Our target is a lipid/polyisoprenoid-binding YceI-like domain-containing protein from Alphaproteobacteria. The site is mostly helical: a hydrophobic patch bordered by polar and acidic side chains, with a loop at one end.

The target sequence: MFKPRTLLFAILGSLVTLAACSQPSGSWSLNSESSSFSFVSVKNSSVLEASHFGTLTGSVSEDGNAHVAAQTETVETWVDVRNGRMVEHFFQSAQHPQLSVDTQIDLEAYDDMEIGETRRTELTLTVTIVSTPRTLYADVFVTRAGPDTVIVATAEPVMVDARDFGLGNAVEMLESLAGLDSVSPVAAVSAYLVYER

The starting design, an 83-residue minibinder: SDVAAMSVDAAVERARELAEEEEYLQLYQFIKEIKDQANSGGDDSDHLEDIFDAIRRYAEEELDKSEPGLVLYRIVEGIARKS

The two are predicted to dock like this:
Amino acid sequence: MFKPRTLLFAILGSLVTLAACSQPSGSWSLNSESSSFSFVSVKNSSVLEASHFGTLTGSVSEDGNAHVAAQTETVETWVDVRNGRMVEHFFQSAQHPQLSVDTQIDLEAYDDMEIGETRRTELTLTVTIVSTPRTLYADVFVTRAGPDTVIVATAEPVMVDARDFGLGNAVEMLESLAGLDSVSPVAAVSAYLVYER
Amino acid sequence: SDVAAMSVDAAVERARELAEEEEYLQLYQFIKEIKDQANSGGDDSDHLEDIFDAIRRYAEEELDKSEPGLVLYRIVEGIARKS
Repeated sequence: MFKPRTLLFAILGSLVTLAACSQPSGSWSLNSESSSFSFVSVKNSSVLEASHFGTLTGSVSEDGNAHVAAQTETVETWVDVRNGRMVEHFFQSAQHPQLSVDTQIDLEAYDDMEIGETRRTELTLTVTIVSTPRTLYADVFVTRAGPDTVIVATAEPVMVDARDFGLGNAVEMLESLAGLDSVSPVAAVSAYLVYER
Repeated sequence: SDVAAMSVDAAVERARELAEEEEYLQLYQFIKEIKDQANSGGDDSDHLEDIFDAIRRYAEEELDKSEPGLVLYRIVEGIARKS
């Protein structure tokens, strides 16, 4: 007794494989190792500390939908206990593994960029932290670094207020846990994003 | 929501439960609500201050006994300092 229908599926699978090889994507992908997403926070009124996320993902679709996400469990504050507290209580990474930034780019406006050219523009961002979306604005430099490489960098830091995301109590609780006199709910955010195709 | 309706003993027990369950954000919100209402100057202000003071005394007893006890203490002192 043979296993009927196995031969038919094998033949069909081969045809699908050939068709898939002929359909390349034109979308851009973020190079995490060459990119950074960092923020500066303020404690005790005057102590500035820089932090970042260790793992980023992102894309720009052919329709100009640009995206970057940070894996919130990769937050690096340079204090191990603080990293864990932020993962658990600020970002709540088990239920909300990513924060994200989305914007719409008119890709045709950039078709004539020469390699080595830089342009400055303002982006309208949808920033989502712990399921709360907010509109922010960022000044960025866009550089055509090569035929298949674009760099997007903040020209000025973006001020992000945790209270706008319903996270004001989380900041105050973390302040209390650390025994600090104050922690600002506002962070200055910078990014250097390398997109490749 | 009404923390003013709680007895002192019930409020201390609630703070203990939240600390032991490691529900630290909920614990923070609970104690902050008690202190904010106490500071509002309403009819229940004396009772709410008694609740806050009881939680604070409990936290002082627990801070050296466990990690949840230390966290409770730091939350209470952080809220007291900001009021």

Every structure and binding verdict here was computed, and none has been checked by experiment.

At the start, the binder faced the target with helices 2 and 4. From helix 2, Tyr24 lay against target His89 and Met173, and Leu25 against Asn169 and Ala170. Tyr28 covered target Asn169, Glu172 and Met173 and hydrogen-bonded to Glu172, while Gln29 and Lys32 leaned on Asn169. From helix 4, Val71, Arg74 and Ile75 gathered around target Leu177, Arg81 reached the backbone of Leu180, and Lys82 formed a salt bridge with Glu175. A script then made swaps in the binder, always working from the running best.

Versus the starting design, the Gly78→Ser variant was probably the weaker binder. Gly78, in helix 4, had only grazed target Ser176. Serine pressed against that residue and hydrogen-bonded to it, but binder Ile75 lost touch with target Met173. Even a small side chain here may push the helices apart, trading hydrophobic contact for a polar one. Glycine stayed.

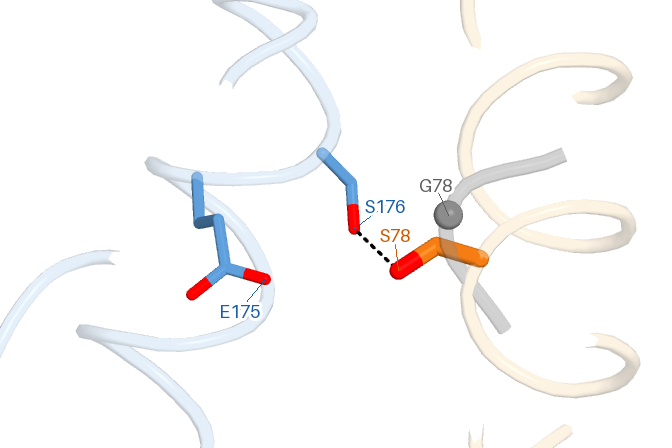
Gly78→Ser beside target Glu175 and Ser176, with the old side chain gray, the new one orange and target residues blue. The close-ups each come from a single predicted structure, whose polar contacts are dashed; the text goes by what most predictions agree on, which may be fewer bonds.

For Ile79→His, one step along helix 4, predicted binding worsened sharply. Isoleucine had made only glancing contact with target Ser176, yet with histidine the binder could not be placed reliably. So small a contact doesn't explain the loss; perhaps the polar ring disturbed the binder's own packing. The swap was dropped.

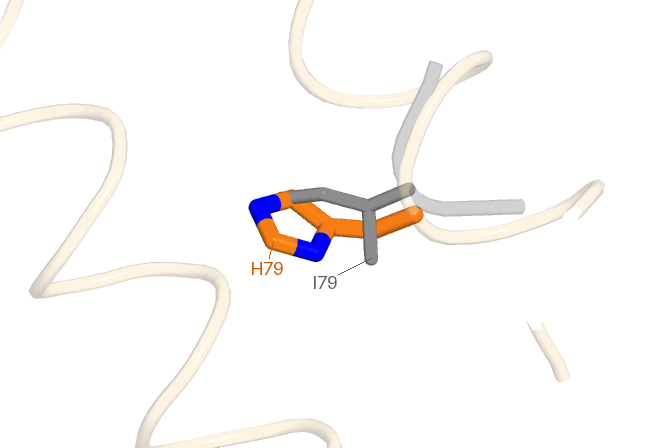
Ile79→His, with no target residue near enough to be drawn.

Looking at Tyr24→Phe, Leu25→Pro and Arg74→Val together, the computed verdict was strongly unfavorable. No dependable complex emerged, and the starting design stood. Proline tends to break a helix, phenylalanine lacks tyrosine's hydroxyl, and valine cannot reproduce the hydrogen bond from Arg74 to the backbone of target Leu177. Any of these could have contributed.

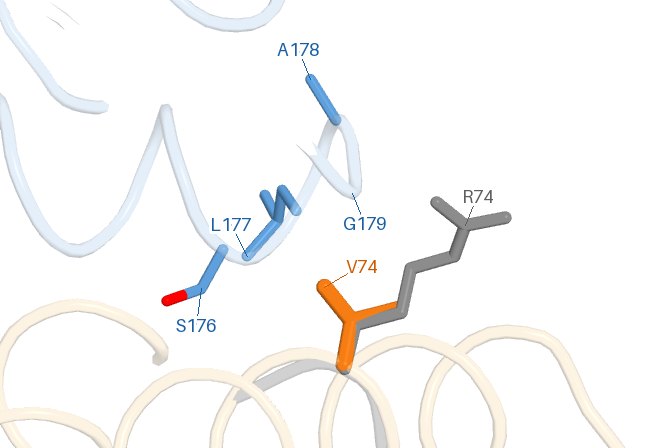
Arg74→Val, overlaid on the earlier design's pose, with target Ser176, Leu177, Ala178 and Gly179.

With Leu25→Val, predicted binding improved greatly. Valine sat against the same target residues as leucine, Asn169 and Ala170, and binder Ile75 actually lost its contact with target Leu177, so the contacts alone don't explain the gain. One reading is that the shorter side chain let helix 2 settle more comfortably against the target. This design became the running best.

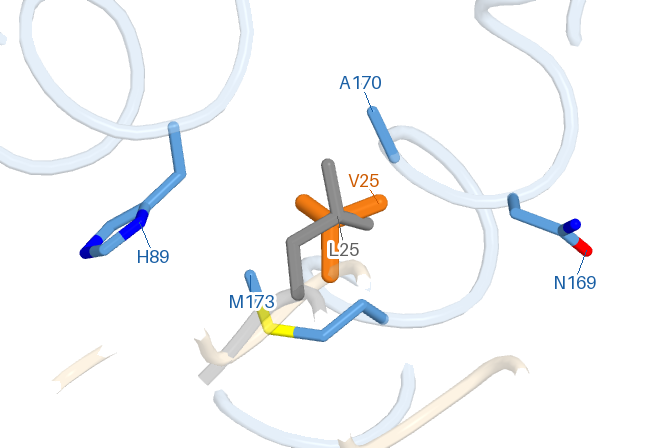
Leu25→Val among target His89, Asn169, Ala170 and Met173.

In the model, Arg81→Lys left the binder about as sticky toward the target as before. In the running best, this helix 4 arginine merely brushed target Gly179, whereas lysine formed a salt bridge with Asp181 in the same loop. A charge pair at the rim competes with water, which may be why it added so little. The running best was unchanged.

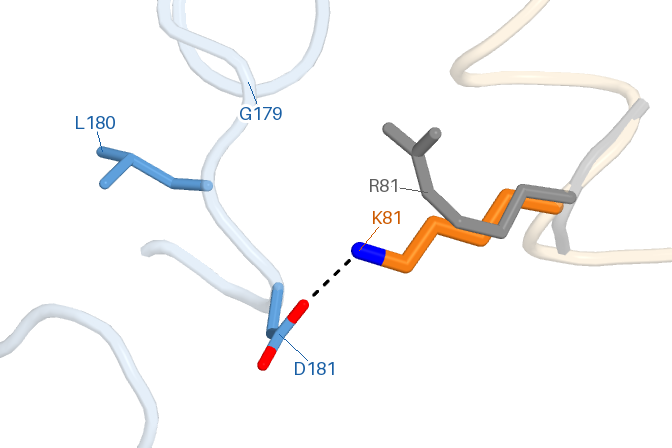
Arg81→Lys near target Gly179, Leu180 and Asp181.

Against the running best, a design combining Asp36→Glu, Tyr73→Asp and Arg81→Lys won on predicted affinity. Neither position 36 in helix 2 nor position 73 in helix 4 touched the target consistently, before or after. Lys81 paired with target Asp181 and hydrogen-bonded to the Leu180 backbone. Meanwhile, binder Lys32 gained a hydrogen bond to target Asn169 and a salt bridge with Glu172. Since Lys81 alone had been neutral, one or both of the other swaps probably helped indirectly. All three were carried forward.

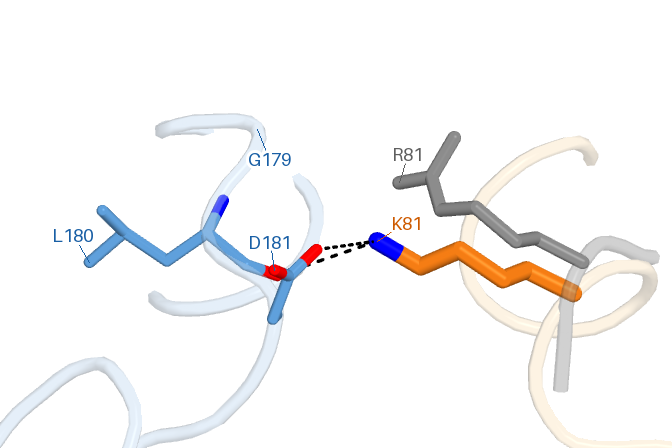
Arg81→Lys in the combined design, facing target Gly179, Leu180 and Asp181.

Versus this new running best, the Arg74→Ser variant was expected to bind more weakly. Arginine had reached from helix 4 to lie along target Leu177 and hydrogen-bond to its backbone. Serine still touched the leucine but lost the bond, presumably for lack of reach. Arg74 was retained.

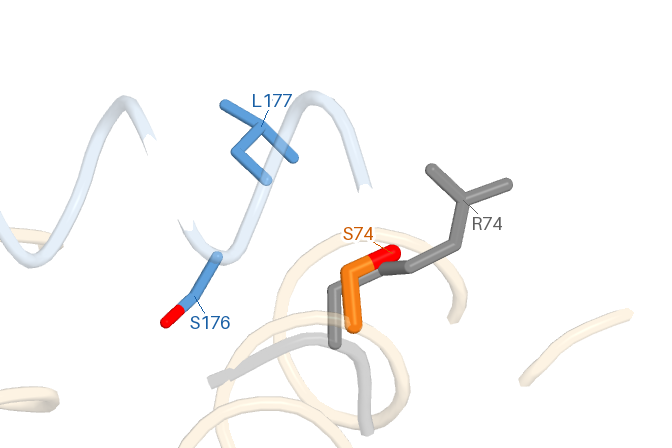
Arg74→Ser next to target Ser176 and Leu177.

For Tyr24→Ser together with Arg74→Ser, the computed binding verdict was much worse. The binder found no convincing placement, and both swaps were discarded. Because Ser74 alone had cost less, the further damage pointed to position 24, where serine could hardly replace an aromatic ring spread over target His89 and Met173.

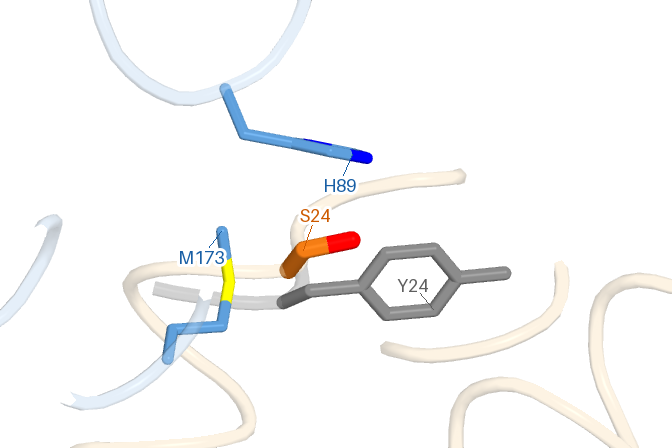
Tyr24→Ser opposite target His89 and Met173.

Looking at Lys32→Arg in helix 2, the prediction was unfavorable. Both side chains hydrogen-bonded to target Asn169 and formed a salt bridge with Glu172, so the contacts leave the loss unexplained. Arginine's broad, flat tip may have fitted less easily than lysine's compact amine. Lysine stayed.

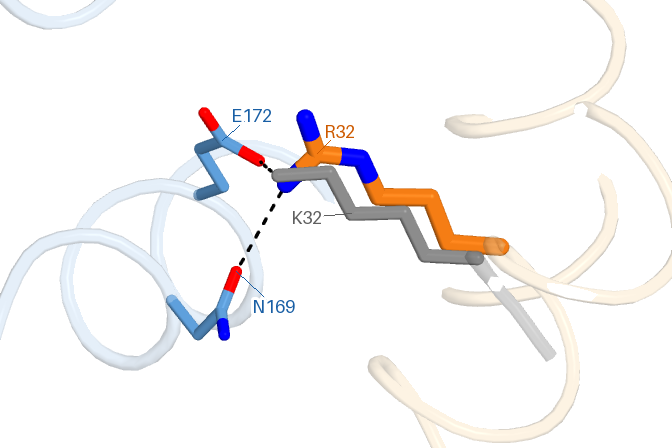
Lys32→Arg with target Asn169 and Glu172.

With Tyr28→Phe, Gln29→Asn and Lys81→Arg, modelled binding weakened severely. Phe28 kept a ring against the target but had no hydroxyl to offer Glu172. Asn29 gained a hydrogen bond to target Asn169, while binder Val25 lost contact with that residue. Arg81 held the backbone of target Leu180 without the salt bridge to Asp181. The new bond apparently failed to offset the losses, though no single swap could be blamed. None was kept.

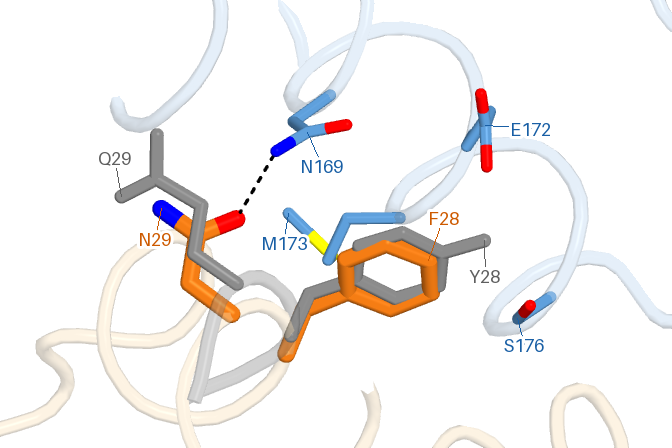
Tyr28→Phe and Gln29→Asn against target Asn169, Glu172, Met173 and Ser176.

Together, Val25→Ser, Tyr28→His and Lys32→Arg were predicted to render the binder far less sticky. The complex was too uncertain to read new contacts from, and the design was set aside. Arg32 had already been unfavorable alone. Putting smaller or more polar side chains over target Ala170 and Met173 plausibly weakened the same face of helix 2 further.

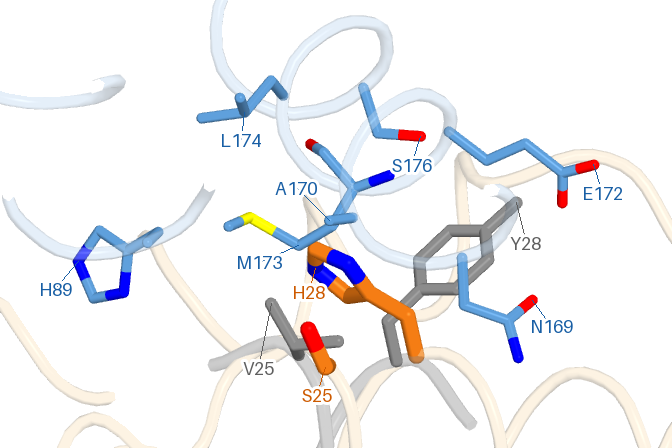
Tyr28→His and Val25→Ser, overlaid on the earlier design's pose, near target His89, Asn169, Ala170, Glu172 and Met173.

Against the running best, the Lys82→Arg variant roughly tied on computed affinity. At the end of helix 4, arginine preserved the salt bridge with target Glu175. It also rested against target Glu172 and added hydrogen bonds to that residue's backbone and to Ser176. The tie suggests that the shared positive charge mattered more than these extras. Lys82 remained.

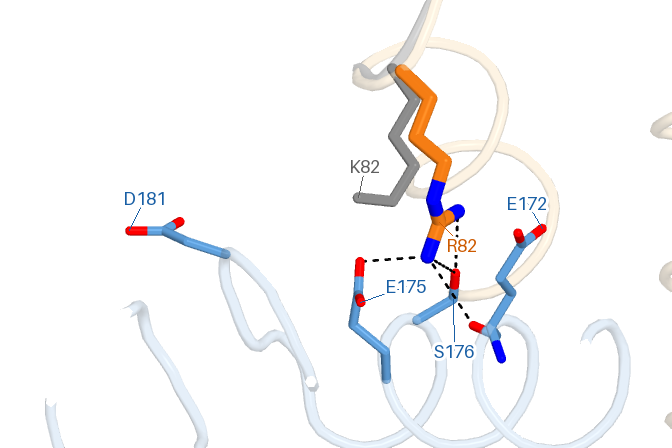
Lys82→Arg among target Glu172, Glu175, Ser176 and Asp181.

Versus the running best, the design with Val25→Leu and Gly78→Ser was probably much the weaker binder. Leucine met target Asn169 and Ala170 just as valine had. Ser78 again hydrogen-bonded to target Ser176, and binder Ile75 again lost target Met173, this time picking up Leu177. Earlier comparisons had gone against both incoming residues, so both may have contributed. Neither was adopted.

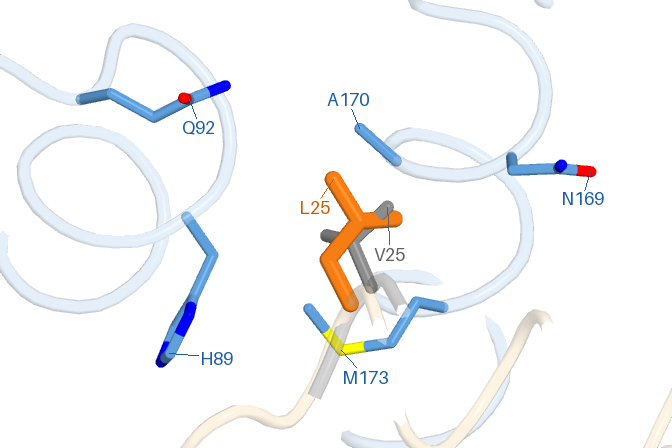
Val25→Leu in the paired design, with target His89, Gln92, Asn169, Ala170 and Met173.

For Val25→Leu on its own, predicted binding also worsened greatly. Its target partners were still Asn169 and Ala170, and binder Lys82 even gained a contact with target Glu172. Leucine was therefore enough for a large loss without Ser78, which supports the idea that space at position 25 was tight. Valine stayed.

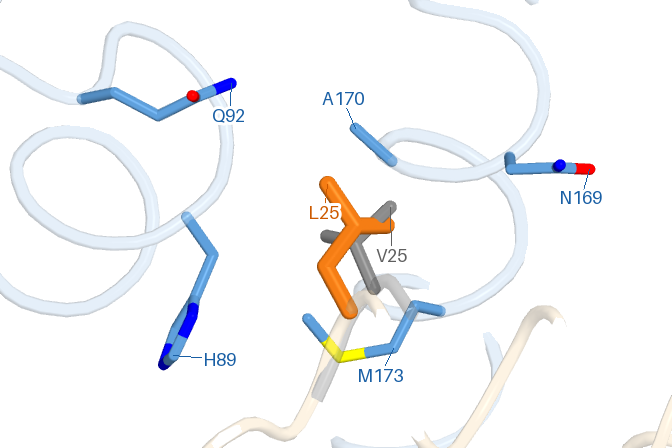
Val25→Leu alone, with target His89, Gln92, Asn169, Ala170 and Met173.

Looking at Tyr28→Phe, Lys32→Leu and Arg74→Asp, the modelled verdict was heavily unfavorable. Target Glu172 lost both the hydrogen bond from Tyr28 and the salt bridge from Lys32, although Phe28 still lay against it. Asp74 only skimmed target Arg85 and Leu177, without the backbone bond. Elsewhere, binder Tyr24 left target Met173, Val71 left Leu177, and binder Glu67 replaced Glu22 near target Glu88. The whole interface seemed to have shifted as its polar anchors went, and the design was dropped.

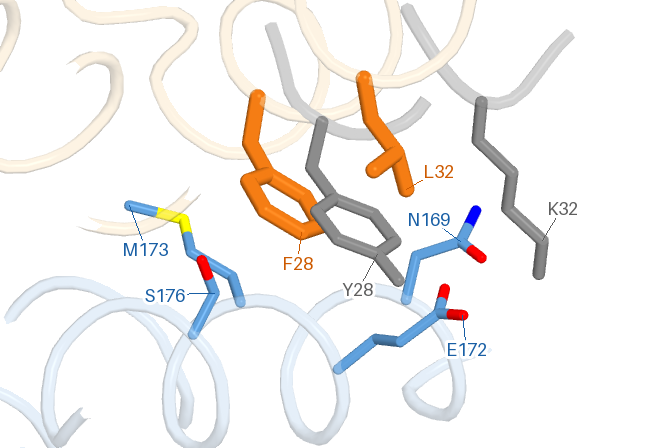
Tyr28→Phe and Lys32→Leu beside target Asn169, Glu172, Met173 and Ser176.

With Tyr28→Gln and Lys82→Thr, expected binding fell steeply. No trustworthy arrangement of the two proteins was found. Glutamine removed the ring that had covered target Glu172 and Met173, and threonine removed the charge that had paired with Glu175. Each binding helix likely lost some grip, in unknown shares. The running best stood.

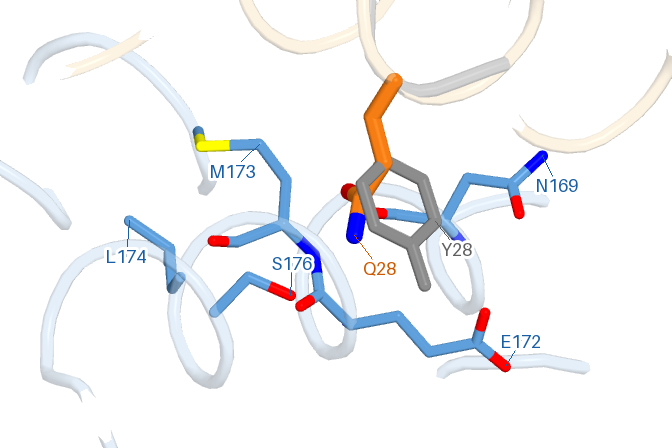
Tyr28→Gln, overlaid on the earlier design's pose, with target Asn169, Glu172, Met173, Leu174 and Ser176.

Against the running best, the design with Glu22→Asp and Ala80→Leu won on predicted affinity. Position 22, in a binder loop, still held a negative charge near target Glu88, and position 80, in helix 4, had no lasting target contact either way. The contacts thus offer no clear cause. The shorter aspartate might have eased repulsion, or leucine might have steadied the binder's fold. Both swaps were kept.

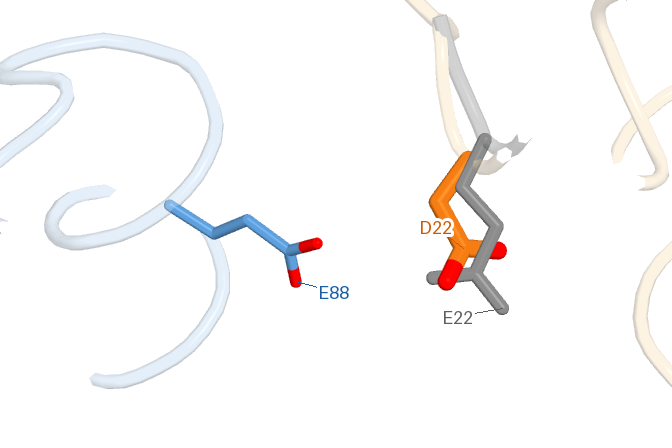
Glu22→Asp near target Glu88.

That design was the best of the series, with a confidently modelled interface and predicted binding far better than the start's. It carried Glu22→Asp, Leu25→Val, Asp36→Glu, Tyr73→Asp, Ala80→Leu and Arg81→Lys.

Its sequence: SDVAAMSVDAAVERARELAEEDEYVQLYQFIKEIKEQANSGGDDSDHLEDIFDAIRRYAEEELDKSEPGLVLDRIVEGILKKS

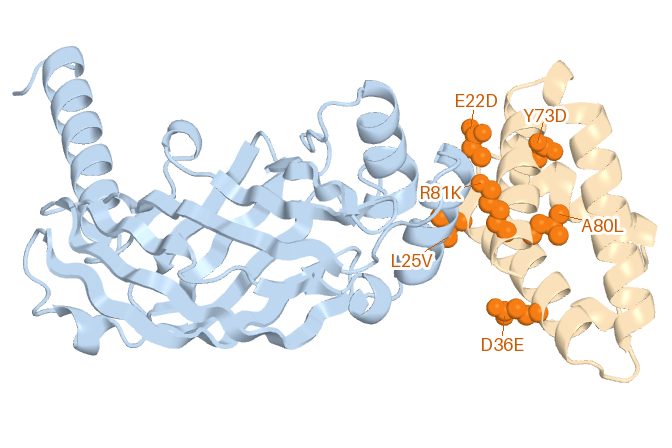
The whole final complex, with the target pale blue, the binder pale orange and the side chains that differ from the start as orange spheres.

So what does this target want from a binder? On helix 2, the predictions favored a compact hydrophobic residue at position 25, facing target Asn169 and Ala170; valine over leucine was the clearest single preference. They favored tyrosines on either side, Tyr24 over target His89 and Met173, and Tyr28 over Met173 with a hydrogen bond to Glu172, though both were varied only in combinations. At position 32, opposite target Glu172, they preferred lysine to arginine.

On helix 4, the best model kept hydrophobic Val71 and Ile75 against target Leu177 and Met173. The predictions favored Arg74, long enough to reach the target's Leu177 backbone, along with glycine at 78 and isoleucine at 79. Either lysine or arginine served at 82, opposite target Glu175. Both also served at 81, whose loop contacts did not persist in the final model. The swaps at 22, 36, 73 and 80 were favored only as members of groups.

The predictions argued against extra bulk at 25 or 78, histidine at 79, a short side chain at 74, and combinations that stripped away the aromatic rings or the partners of the target's glutamates. An added hydrogen bond or salt bridge did not by itself mean better predicted binding; a close fit between the helices appeared to matter more.